# A nanobody against a Flavobacteriales arsenate reductase

The starting design was a 126-residue nanobody (VHH) that sat across a largely helical face of arsenate reductase from a Flavobacteriales bacterium. Every structure and outcome described here was computed, and none was measured. Residues are numbered sequentially along each chain, not by an antibody scheme.

Target sequence: MKIYHNPRCSKSRNTLSALQQKSNNIEVIFYLKTSFKKNEILDILKKLNKNPFELIRKQEKIWKEKYQKRNITDQNEIIRILIKHPILIERPILIGEKFGVIGRDIESIEQFFHQEGI

Starting nanobody: QVQLQESGGGLVQAGGSLRLSCAASGSTIRRDPLGWYRQAPGKEREFVAGIQPLGVTNYADSVKGRFTISRDNAKNTVYLQMNSLKPEDTAVYYCAVRRTDDYSSTIRSPSEVDYWGQGTQVTVSS

In CDR1, the binder's R31 lay against the target's I106 and formed a salt bridge with E107. In CDR2, Q52 hydrogen-bonded to the target's N14, P53 touched I106, L54 rested on A18, I106 and I109, and V56 covered S17 and A18.

In CDR3, Y103 lay among the target's K11, R104, D105, I106 and I109 and hydrogen-bonded to the backbone of the target's G103. The binder's S104 hydrogen-bonded to the target's S10 and touched K11 and N14.

## CDR3 and the neighboring nonpolar patch

The first step made two substitutions in the binder, Y103W and S104G, and scored far below the starting design. Both hydroxyl groups were removed, the tyrosine's from beside the target's G103 and the serine's from beside S10. The variant had no reliable pose, so neither change could be blamed individually.

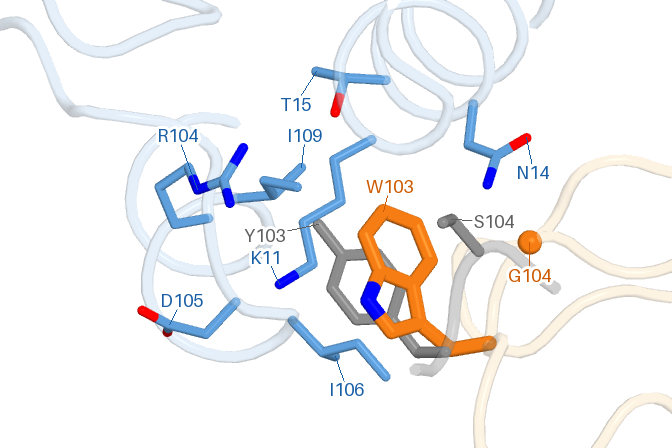
Y103W and S104G near the target's K11, N14, R104 and I109, with old side chains in gray, new ones in orange and target residues in blue. In every panel, a dashed line is a polar contact in that particular model; only those that persist from model to model count as bonds in the text.

Step 2 combined L54F with Y103W and S104G, and was also strongly disfavored by the calculation. Phenylalanine offered more nonpolar surface than leucine to the target's A18, I106 and I109, but it did not rescue the CDR3 pair, and the binder's placement remained uncertain.

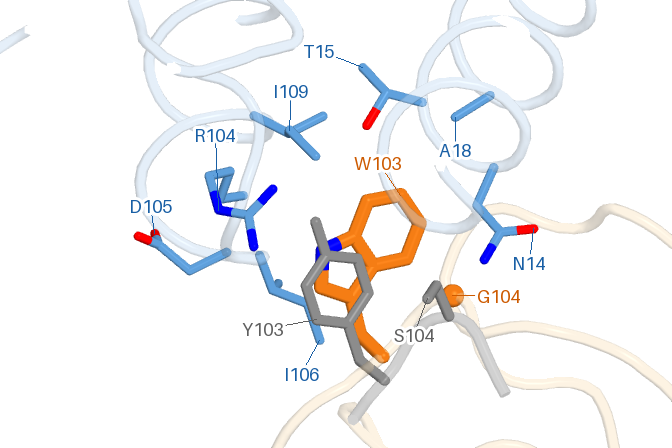
Y103W and S104G with the target's N14, T15, A18, I106 and I109.

In step 3, L54F and S104G gave a large predicted loss. Y103 was retained, yet no dependable complex emerged. S104G was common to all the variants so far, suggesting that losing the serine's bond to the target's S10, or loosening the loop, was costly in these surroundings.

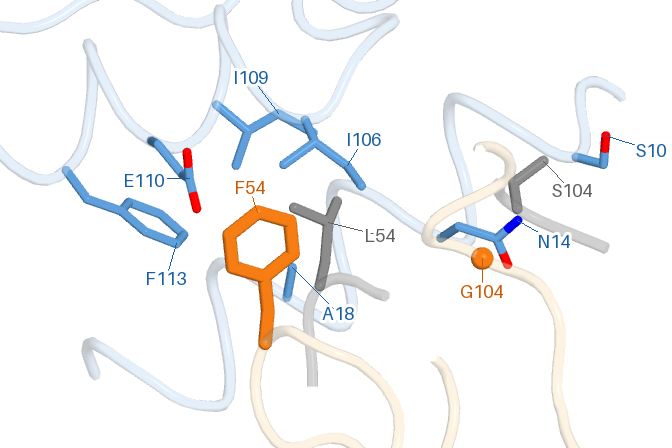
L54F and S104G with the target's S10, N14, A18, I106 and F113.

## Across the three binding loops

With R31F, V56F and Y103F in step 4, the modelled interface deteriorated sharply. The substitutions removed the charge facing the target's E107, put a bulky ring where valine had met S17 and A18, and deleted the tyrosine hydroxyl. Without a trustworthy pose, their effects could not be separated.

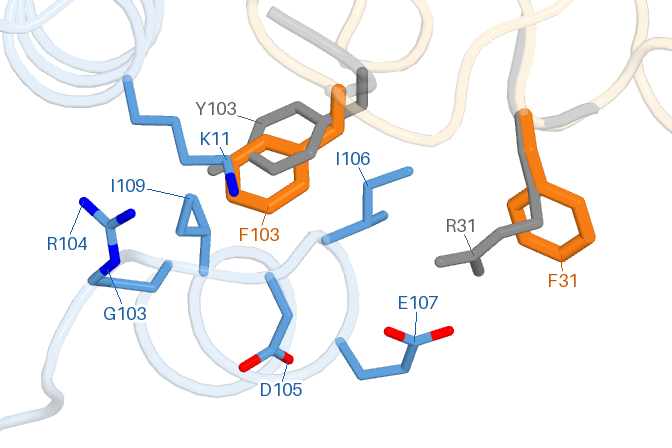
Y103F and R31F, laid onto the earlier design's pose, near the target's K11, G103, I106 and E107.

Step 5 introduced R31K, T57S and S104W, and scored far below the running best, still the starting design. Lysine kept the charge facing the target's E107, and T57 had only grazed Q21. The most drastic change was a tryptophan in the serine's place beside S10, K11 and N14. Crowding was plausible, although the model was too uncertain to show it.

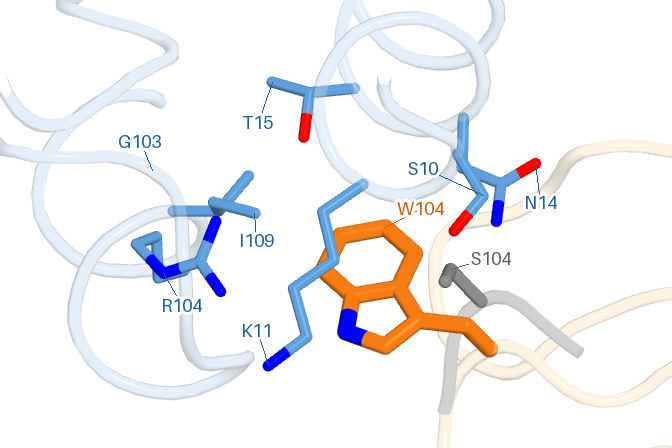
S104W among the target's S10, K11, N14 and T15.

Y103F, S104Y and T106Q followed in step 6 and brought another large predicted loss. The binder's T106 had made no lasting contact with the target, which drew suspicion to the other two changes, each of which disturbed a hydrogen bond. No well-defined binding mode was found.

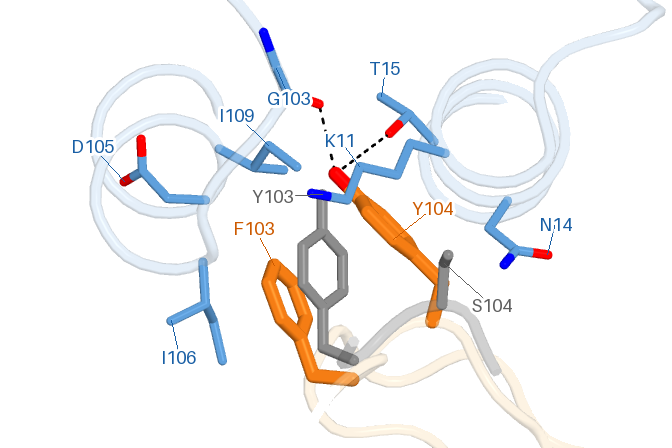
Y103F and S104Y beside the target's K11, N14, G103 and I106.

Step 7 paired Y103F with S104F and was heavily disfavored. Again the binder had no settled position, this time with T106 intact. Three different aromatic residues at binder position 104 had now accompanied large losses, consistent with limited room against the target's S10, K11 and N14.

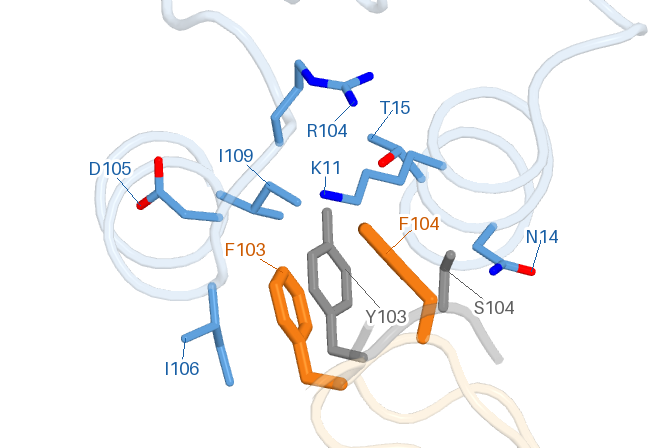
Y103F and S104F near the target's K11, N14, R104 and I109.

In step 8, G55S, V56P and S104T scored far below the running best. G55 had only brushed the target's Q21, while V56 had lain on S17 and A18. Replacing glycine and introducing proline could have strained the CDR2 turn, and threonine added a branch near the target's S10. The unresolved pose left the cause open.

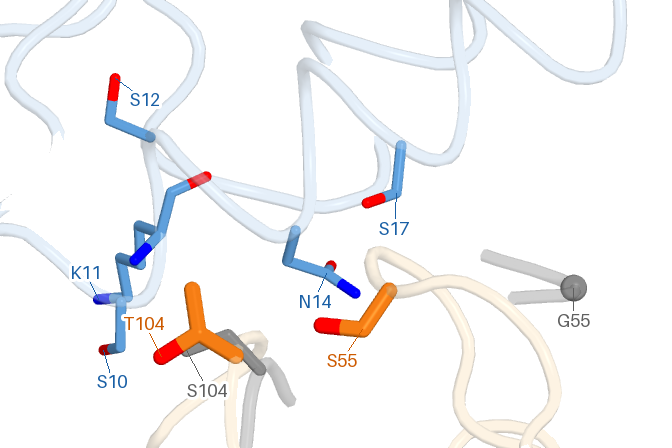
S104T and G55S, laid onto the earlier design's pose, with the target's S10, K11, N14 and S17.

## The surface between N14 and F113

Step 9 brought together L54F, G55N and Y103W, and the modelled interface improved, making this variant the running best. F54 kept the leucine's contacts with the target's A18, I106 and I109 and reached on to E110 and F113, as suited a larger ring on a mostly nonpolar patch. Both F54 and N55 formed backbone hydrogen bonds with the target's Q21. W103 lay against K11, N14, I106 and I109, and hydrogen-bonded to the backbone of the target's R104 instead of G103.

Elsewhere, the binder's D102 gained a salt bridge with K11 and its S104 packed against S10. V56 shifted from A18 to N14, and Q52 lost its bond to N14. The gain belonged to the three substitutions jointly, but it showed that the F54 and W103 of step 2 could be accommodated when accompanied by N55 and S104.

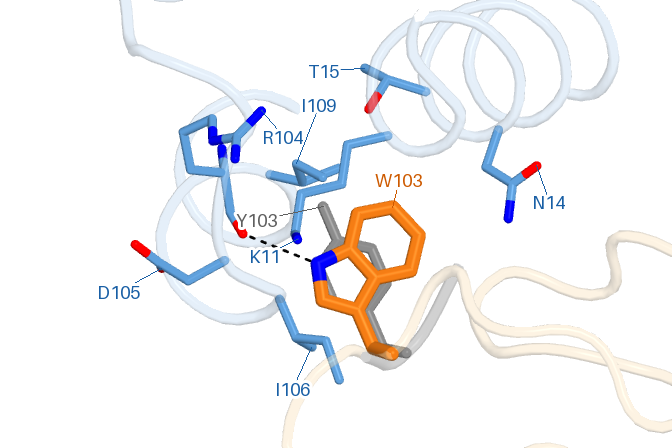
Y103W among the target's K11, N14, R104, I106 and I109.

## The charged flanks

Step 10 tested R31H and S104A on this new background and gave a large predicted loss. Histidine, shorter and mostly neutral, was a poor substitute for arginine opposite the target's E107, and alanine had no hydroxyl to offer S10. Either could have contributed, as the complex could not be modelled with confidence.

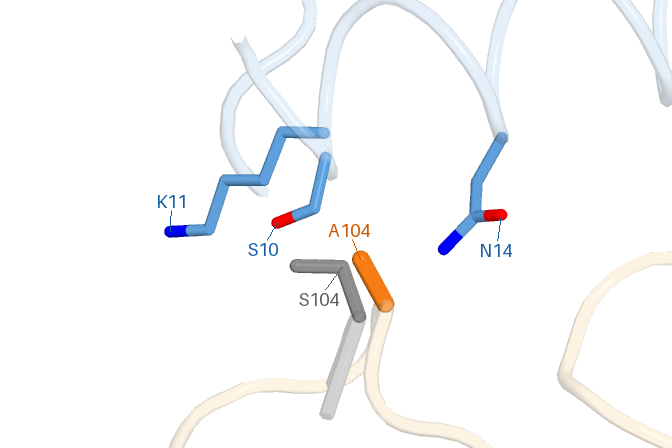
S104A beside the target's S10, K11 and N14.

R31K and D102N, in step 11, scored far below the running best and produced no credible pose. Asparagine removed the charge that had paired with the target's K11. Lysine stayed positive but lacked arginine's reach and flat guanidinium group near I106 and E107. Two chemically mild substitutions had thus altered salt bridges on both flanks at once.

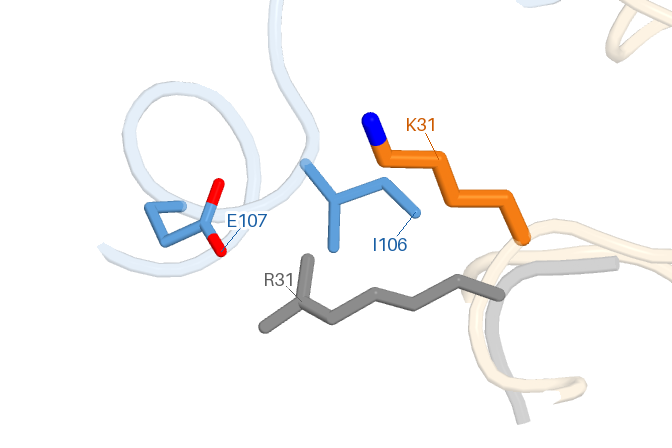
R31K next to the target's I106 and E107.

## Binder positions 54 and 103

In step 12, N55G and W103F made the modelled interface deteriorate, though less severely. G55 gave up the backbone bond to the target's Q21. F103 still nestled among K11, N14, R104, D105, I106 and I109, but could not donate a side-chain hydrogen bond as tryptophan had. The binder also lost the P53 contact with I106 and the D102 salt bridge with K11.

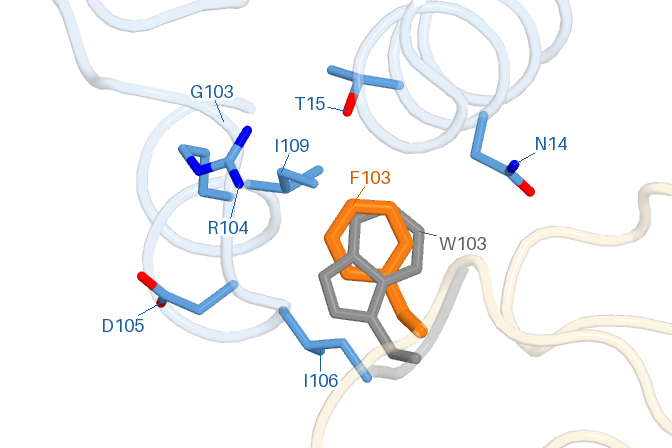
W103F with the target's N14, R104, D105, I106 and I109.

Step 13, with F54W and D102T, was strongly disfavored by the calculation. Tryptophan may have been too large for the patch running from the target's A18 to F113, and threonine could not form a salt bridge with K11. No firm pose was available to distinguish these explanations.

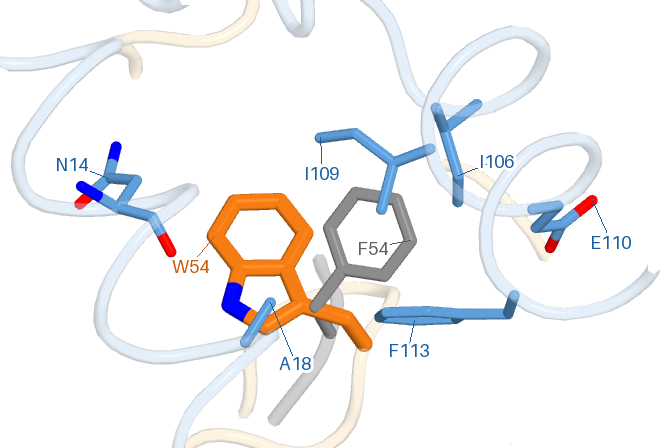
F54W against the target's A18, I106, I109 and F113.

Step 14 combined F54L, N55G and W103F and scored about level with the running best, which was retained. L54 touched only the target's A18 and I109, G55 lost the bond to Q21, and F103 lay much as in step 12. The binder's Q52 regained its bond to N14, and V56 moved from N14 back to A18.

This variant differed from step 12 only at position 54, so leucine appeared to suit G55 and F103 better than phenylalanine did, despite covering less of the target. It also amounted to the starting design with Y103F alone. The tyrosine hydroxyl was therefore dispensable, pointing to the accompanying substitutions in steps 4, 6 and 7.

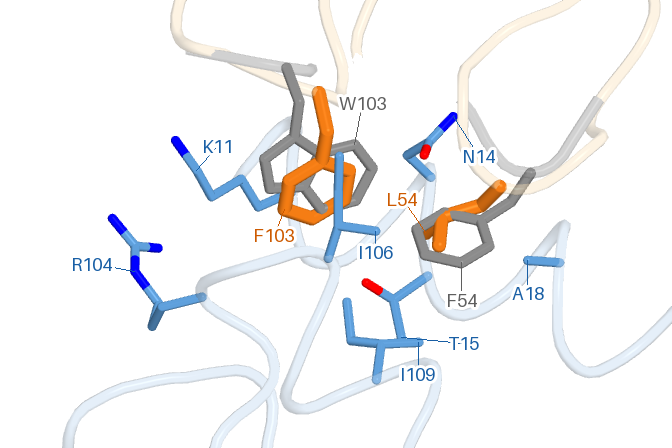
W103F and F54L with the target's K11, N14, A18, I106 and I109.

## The CDR3 loop beside S10

Step 15 applied S104G and T106G to the design from step 9 and gave a predicted gain, becoming the running best. The binder's G104 hydrogen-bonded to the target's S10 through its backbone, standing in for the serine's bond, while G106, like the threonine, made no persistent contact. W103 gained a backbone hydrogen bond to N14, and V56 returned to A18. R31 took over a salt bridge with the target's E110 from the binder's R30, and the bonds from F54 and N55 to Q21 disappeared.

Only G55N and T106G separated this variant from that of step 2. The effect of S104G thus depended on context; perhaps the second glycine let CDR3 adopt a shape that presented its backbone to S10.

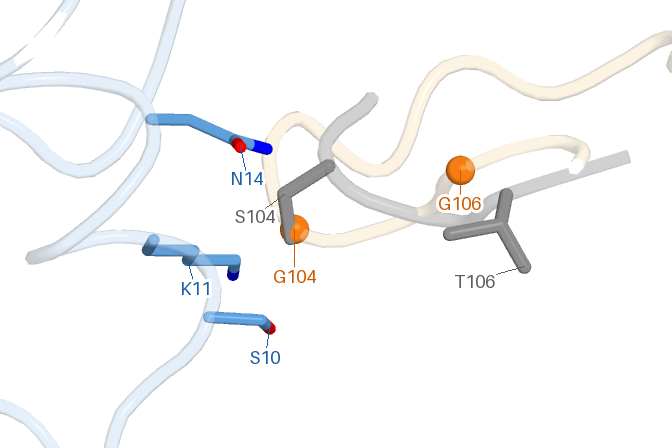
S104G and T106G with the target's S10, K11 and N14.

## What the target surface favors

The best design overall came from step 15. It carried L54F, G55N, Y103W, S104G and T106G, scored far above the start, and had a confidently predicted interface.

Final nanobody: QVQLQESGGGLVQAGGSLRLSCAASGSTIRRDPLGWYRQAPGKEREFVAGIQPFNVTNYADSVKGRFTISRDNAKNTVYLQMNSLKPEDTAVYYCAVRRTDDWGSGIRSPSEVDYWGQGTQVTVSS

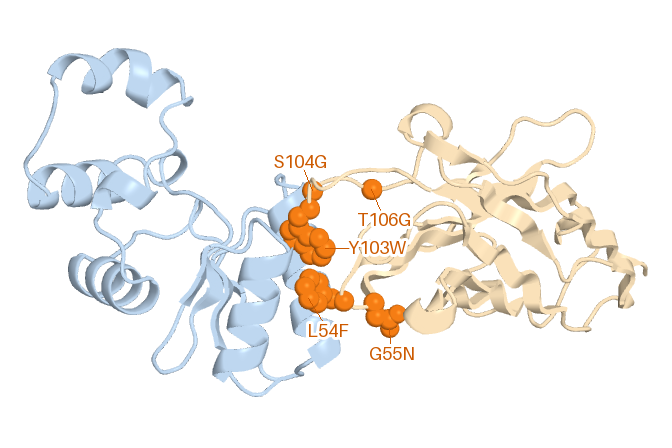
The whole final complex, with the target in pale blue, the binder in pale orange and side chains that differ from the start as orange spheres.

The predictions favored a nonpolar core over the target's A18, I106, I109 and F113, supplied by the binder's P53 and F54, with V56 alongside on S17 and A18. Position 103 suited an aromatic ring. In the final model, W103 lay against the target's K11, N14, T15, R104 and I109 and hydrogen-bonded to N14 and T15. The two rings were best chosen together, since leucine at 54 worked well with phenylalanine at 103.

Around this core, the calculations favored arginine at binder position 31, facing the target's E107 and E110, and aspartate at 102, facing K11. Position 104 suited a small residue able to hydrogen-bond to S10: serine, or glycine in the company of N55 and G106.

The changes to avoid, by these predictions, were replacing R31 or D102, placing tryptophan at 54, putting phenylalanine or proline at 56, and installing anything larger than serine at 104. Each was tested only alongside other substitutions, so these cautions rested on combinations and on chemical inference.